Editing a nanobody against a Chryseobacterium RNA ligase

The target is the 2'-5' RNA ligase of an unclassified Chryseobacterium: MREFTEKDLYELAEKIEEFKAKNSQAIKQPHITIGYQGDIESTNYANQIANRLTESGNNIESIILFSSGNAEDHYSISSAPDNSILVEIFSEK

The starting nanobody, numbered sequentially along its chain, is: QVQLVESGGGLVQAGGSLRLSCAASGSISSINSMGWYRQAPGKQRELVAVITSSGSTFYADSVEGRSTISSDNAKNTVYLQLSSLKPEDTAVYYCNAGAYRDGGYLETNPYWGQGTQVTVSS

In silico complex, binder last:
């Protein structure tokens, strides 16, 4: 099972701030939406991320997504249709 | 524990419309999102639409502009209105619910319905 480390948290936080800065017109909601796949491993990884982001003062909203992406990273950051940050978590291979 | 029951599937001609329903029962107060997914033969299950407890909606690109997800909280029911149906919309449509458990953590086993068949003839 994947572990979300302190290094991963710093990287995620930096990516979120960079995305907000580059996309200030698109990001109008203060909460972060976490999209995850409904298998046990992906849910556990999503819980780790959600927990750490909540400890940092963020409000989290979660949805189940099915993604066929073949990303190098464990997640991606984009804008959600509700104008929040979307952190989409990919399943582990 | 949450139970989900889908209804409203069937055979429809291309260009037609259907309304799918998903009724939730049991421990429904912990539900944070409900959505519709579909799986055509030989394909992976894919998102169709999701509505969150805050009322935010998410749609797959393939159904954007042709679908509406909505909820009736008094009936604990989520609806998916599909219009301008195409043969490629033929699939088993599944209702799904994500939920929090005690302490604000995501439930590790999300809830799924048994599915309802939608068949769109040309």

All structures and binding outcomes here are computed predictions, not laboratory measurements.

The first variant carries F58K in the nanobody's CDR2. The starting design has no dependable placement on the target, so the partners of Phe58 are unknown. The variant scores below it and is not reliably placed either, leaving the loss unexplained. The starting design remains the reference, the best design so far.

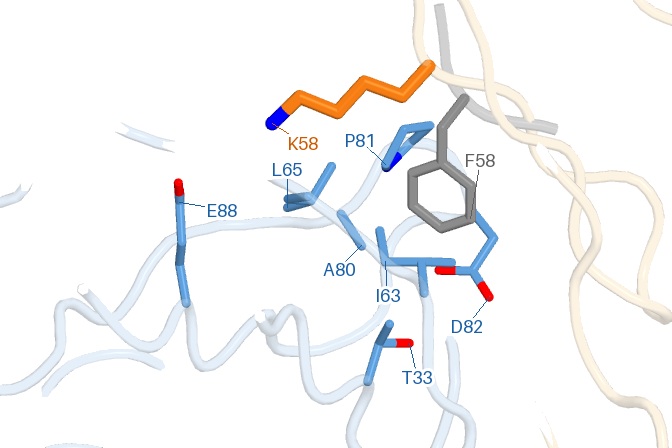
F58K near target Ile63, Pro81 and Asp82, with the old side chain gray, the new one orange and target residues blue. In every panel, a dashed line is a polar contact in that particular model; the discussion ignores those that don't recur across predictions.

L106P changes a CDR3 leucine whose partners are likewise unknown. This variant is a better predicted binder and becomes the reference. It takes a defined position, with Pro106 grazing target Asn47 and Asn51. With so little contact, proline may help mainly by restricting the loop's shape.

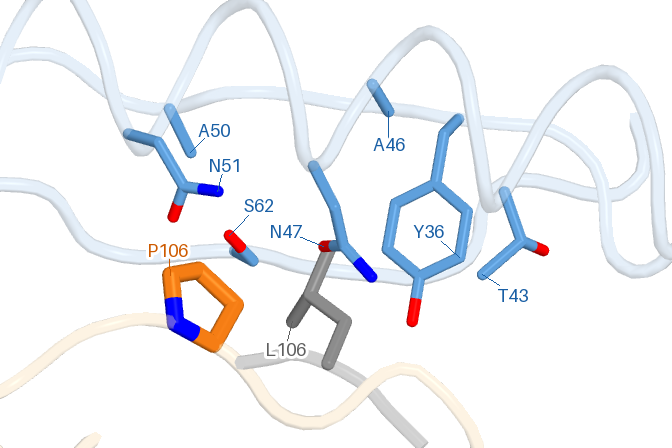
L106P beside target Asn47, Ala50 and Asn51.

S33Q, S56R, Y105S and P106T come together. Ser56 hydrogen-bonds to target Asp82, while Ser33 brushes target Ser62, and Tyr105 and Pro106 skim the target helix around Asn51. The variant scores far below the reference. No dependable complex emerges, and no single edit can be blamed.

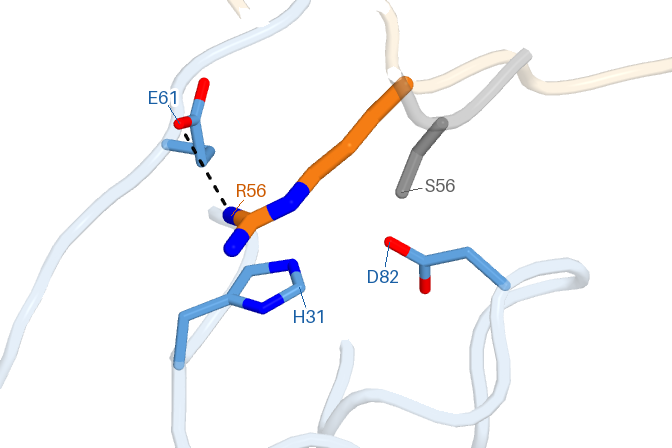
S56R with target His31, Glu61 and Asp82.

Y105R replaces the tyrosine that just reaches target Asn51. The score is essentially level, and the reference stands. Arg105 hydrogen-bonds to Asn51 and lies against target Ala50 and Thr54, so added contacts need not improve predicted binding.

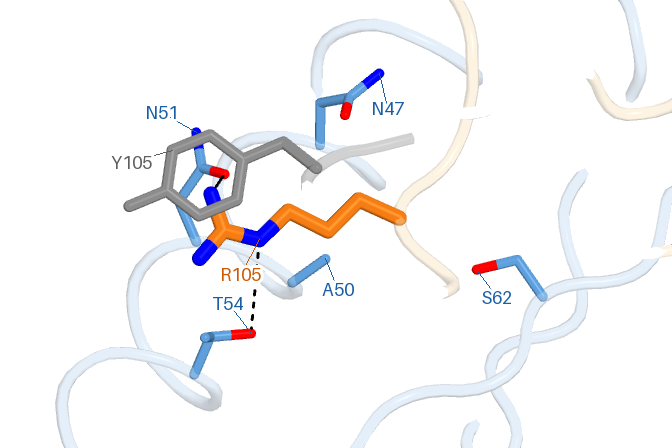
Y105R near target Ala50, Asn51 and Thr54, with the old binder laid onto the new pose.

The next variant combines A99G, Y105R and T108L. Ala99 has no stable partner, Tyr105 grazes target Asn51, and Thr108 lightly meets target Thr43 and Asn47. It is a far better predicted binder, and all three edits enter the reference. The nanobody shifts, and Leu108 nestles against target Tyr36, Ala46, Asn47 and Ala50, its backbone hydrogen-bonding to Asn47. Binder Ser33 gains a bond to the backbone of target Ser62, while Gly99 and Arg105 make only glancing contact. Leucine covering a largely nonpolar patch is a plausible cause, though its effect is not isolated.

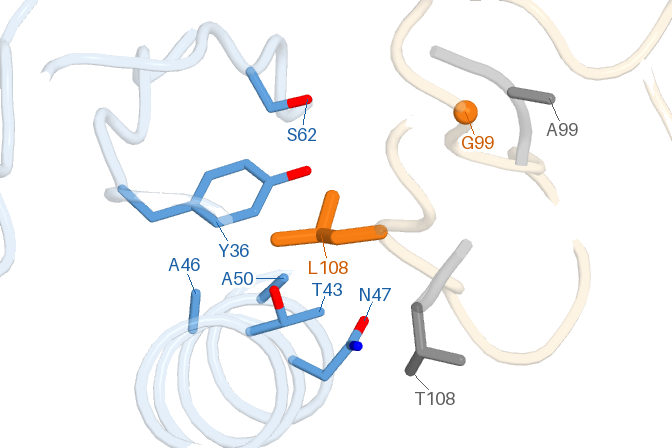
T108L and A99G with target Tyr36, Ala46, Asn47, Ala50 and Ser62.

T52S, S56R and F58I all alter CDR2. Thr52 hydrogen-bonds to target Glu61, Ser56 to target Asp82, and Phe58 rests on target Ile63, Ala80, Pro81 and Asp82. By the score, the variant is far inferior. Ser52 hardly reaches Glu61, Arg56 turns to target Gln29 and His31, and Ile58 keeps only Pro81. Binder Ser54 also loses its bonds to Glu61, suggesting that a polar network has come apart.

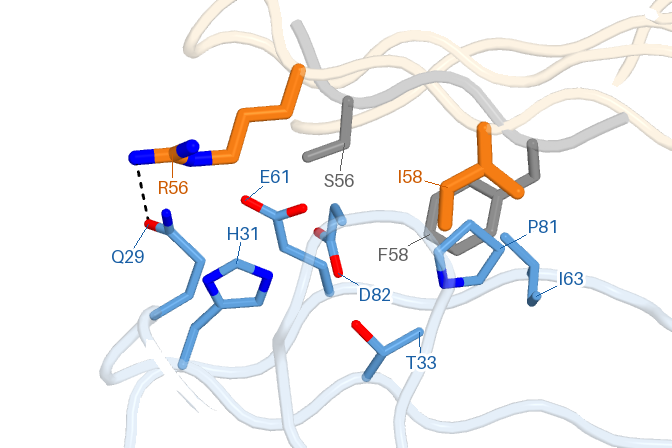
F58I and S56R among target Gln29, His31, Pro81 and Asp82.

S54E, Y100R, L108A and P110V span two loops. Ser54 bonds to target Glu61, Tyr100 has no lasting partner, Leu108 covers the patch beside target Tyr36, and Pro110 meets target Ile64. This variant falls far below the reference and cannot be placed with confidence. Glutamate may repel Glu61, and alanine may leave the patch uncovered.

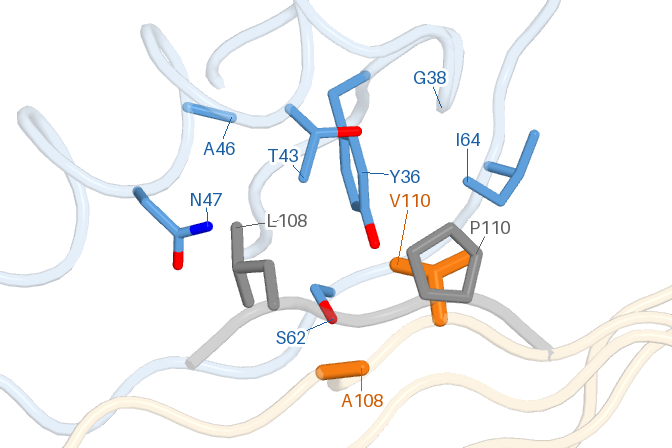
L108A and P110V near target Tyr36, Ala46 and Ile64, with the variant laid onto the reference's pose.

S56R alone replaces the serine bonded to target Asp82. The result is a much poorer predicted binder. Arg56 forms a salt bridge with Asp82 and a hydrogen bond to target Thr33, but binder Phe58 loses Asp82 and binder Pro110 loses target Ile64. Despite its complementary charge, the long side chain seems to disturb the wider fit.

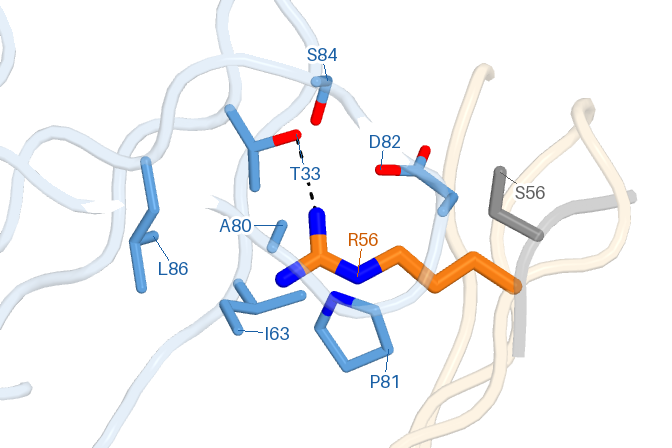
S56R with target Thr33, Ala80 and Asp82.

T52S removes a methyl group from the threonine that touches and hydrogen-bonds to target Glu61. The variant scores far below the reference. Ser52 keeps both interactions, so local contacts do not explain the drop. Elsewhere some contacts form, while binder Ser33 and Ser54 lose hydrogen bonds. The methyl may help support this particular arrangement of the loops.

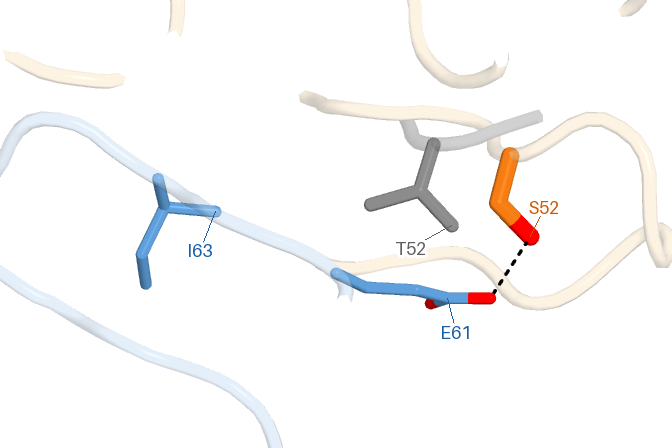
T52S beside target Glu61 and Ile63.

Another variant joins S56R, P106F, L108I and N109L. Ser56 bonds to target Asp82, Pro106 lies on target Ala50, Asn51 and Thr54, Leu108 covers its patch, and Asn109 has no steady partner. It proves far inferior by the score. Arg56 forms salt bridges with target Glu61 and Asp82, Phe106 reaches target Ile60, Ile108 trades target Ala50 for Thr43, and Leu109 stays free. Binder Pro110 again loses target Ile64, so the arginine may be contributing.

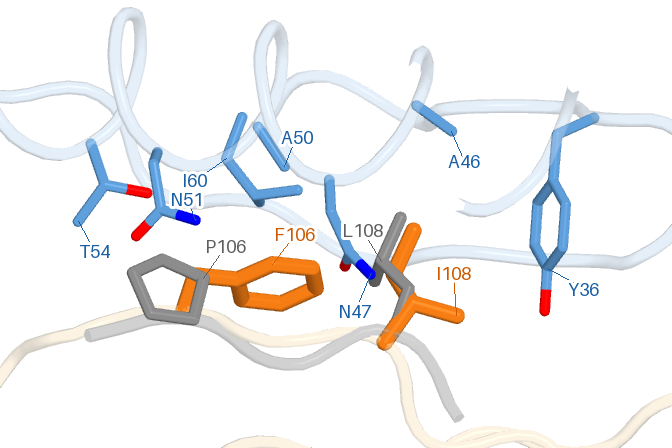
L108I and P106F with target Tyr36, Asn47, Ala50 and Ile60.

T52S, S56R and P106F replace residues touching target Glu61, Asp82 and the helix around Ala50, respectively. The variant is a poorer predicted binder. In a shifted pose, Ser52 holds Glu61, Arg56 forms a salt bridge with it, and Phe106 contacts target Ala50, Ile60 and Ile63. Any benefit from that nonpolar packing may be outweighed by the other edits.

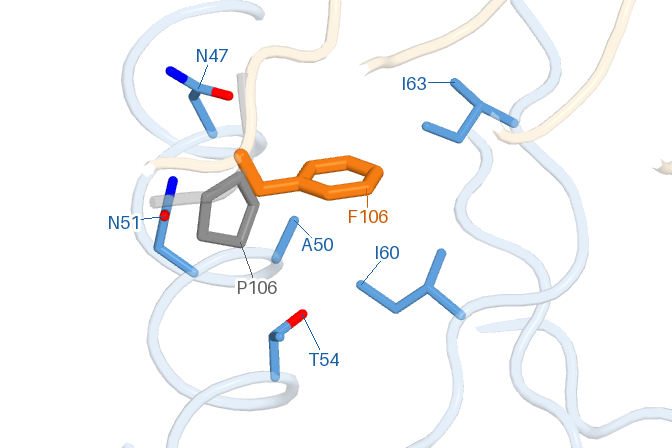
P106F near target Ala50, Ile60 and Ile63.

N32V, S54R and S56G change an asparagine skimming target Ile60, Glu61 and Ser62, and the serines bonded to target Glu61 and Asp82. The score lands far below the reference's. Arg54 pairs with Glu61, but Val32 only grazes Ile60 and Gly56 has no stable contact. A salt bridge apparently cannot replace what the small hydroxyl side chains supply.

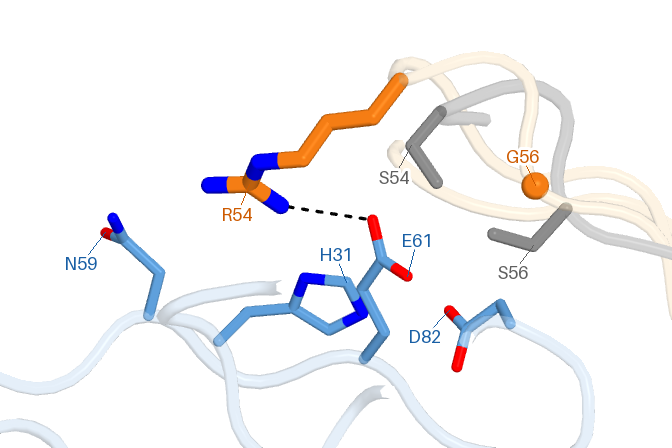
S54R and S56G with target His31, Glu61 and Asp82.

S56R, F58K and L108I affect the bond to target Asp82, the ring lying on target Pro81, and the leucine beside target Tyr36. This is a far poorer predicted binder, with no trustworthy placement to interpret. The result fits the separate losses from S56R and F58K.

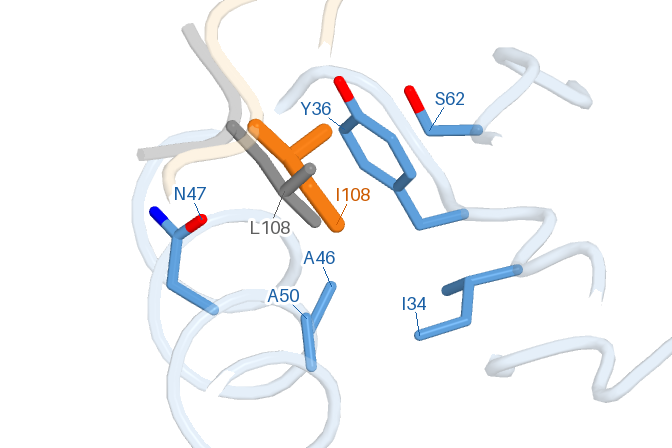
L108I among target Tyr36, Ala46, Asn47 and Ala50.

N32G, S54Y and F58N alter a light contact around target Ile60, the hydrogen bonds to target Glu61, and the packing around target Pro81. The variant is greatly inferior by the score. Gly32 scarcely meets Glu61, Tyr54 leans on target His31 and Glu61 without hydrogen bonding, and Asn58 finds no partner. Binder Thr52 also loses its bond to Glu61, so both polar and nonpolar losses probably matter.

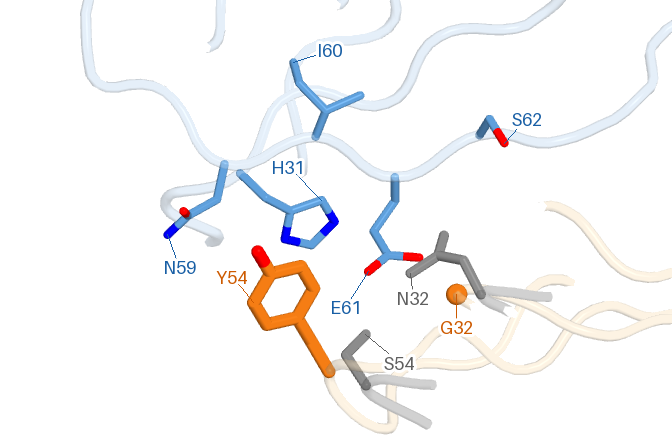
S54Y and N32G near target His31, Ile60 and Glu61.

T52S, F58I, P106F and N109L are made together. Thr52 bonds to target Glu61, Phe58 covers the area around target Pro81, Pro106 sits on the target helix, and Asn109 is unengaged. The variant scores above the reference and replaces it. The pose shifts, with Ser52 keeping Glu61, Ile58 resting on target Pro81 and Asp82, and Leu109 brushing target Tyr36 and Leu65. Phe106 spans target Ala50, Ile60 and Ile63, while its backbone bonds to target Asn47 and Asn51. This bridge from helix to strand may help, but Phe106 also appears in losing variants containing Arg56, and the credit belongs to the combination.

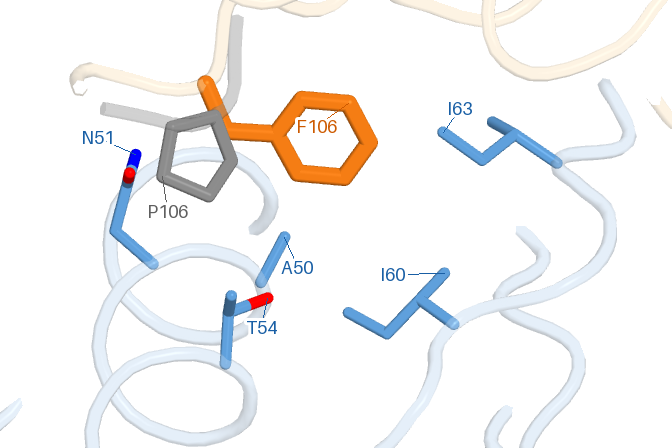
P106F with target Ala50, Asn51, Ile60 and Ile63.

L108I alters the leucine now lying against target Tyr36, Ala46, Asn47 and Ile63. The variant is inferior by the score. Ile108 keeps the same partners, but binder Phe106 loses its backbone bond to Asn47, binder Asn32 leaves Ile63, and binder Ser56 switches from target Glu61 to Asp82. Branching closer to the backbone may unsettle the surrounding fit.

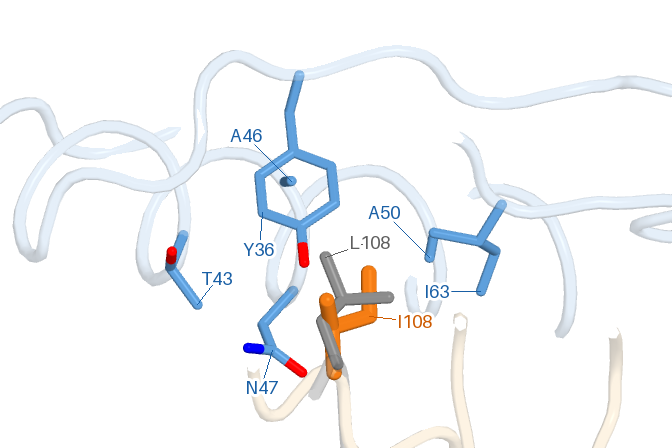
L108I beside target Tyr36, Ala46, Asn47 and Ile63.

The best design overall, a far better predicted binder than the start, carries T52S, F58I, A99G, Y105R, L106F, T108L and N109L: QVQLVESGGGLVQAGGSLRLSCAASGSISSINSMGWYRQAPGKQRELVAVISSSGSTIYADSVEGRSTISSDNAKNTVYLQLSSLKPEDTAVYYCNAGGYRDGGRFELLPYWGQGTQVTVSS

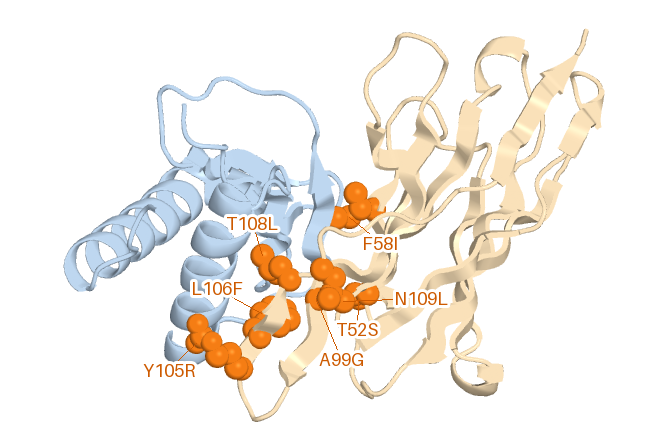
The whole complex, with the target pale blue, the binder pale orange and side chains that differ from the start as orange spheres.

Against this target, the predictions favor a nonpolar CDR3 surface: leucine at 108 beside target Tyr36 and Ala46 and, with its accompanying edits, phenylalanine at 106 across target Ala50, Ile60 and Ile63. In CDR2 they favor small hydroxyl side chains at 52, 54 and 56 around target Glu61, and a hydrophobic residue at 58 against target Pro81. Binder Asn32, Ser33 and framework Tyr37 add hydrogen bonds to the target backbone at Ile60, Ile63 and Leu65.

The predictions disfavor arginine at 56, even when it forms salt bridges, as well as lysine at 58 and isoleucine at 108. Large or charged residues at 54 appear only in losing combinations. Serine at 52 is costly alone yet present in the best design, so it is best judged together with the edits around it.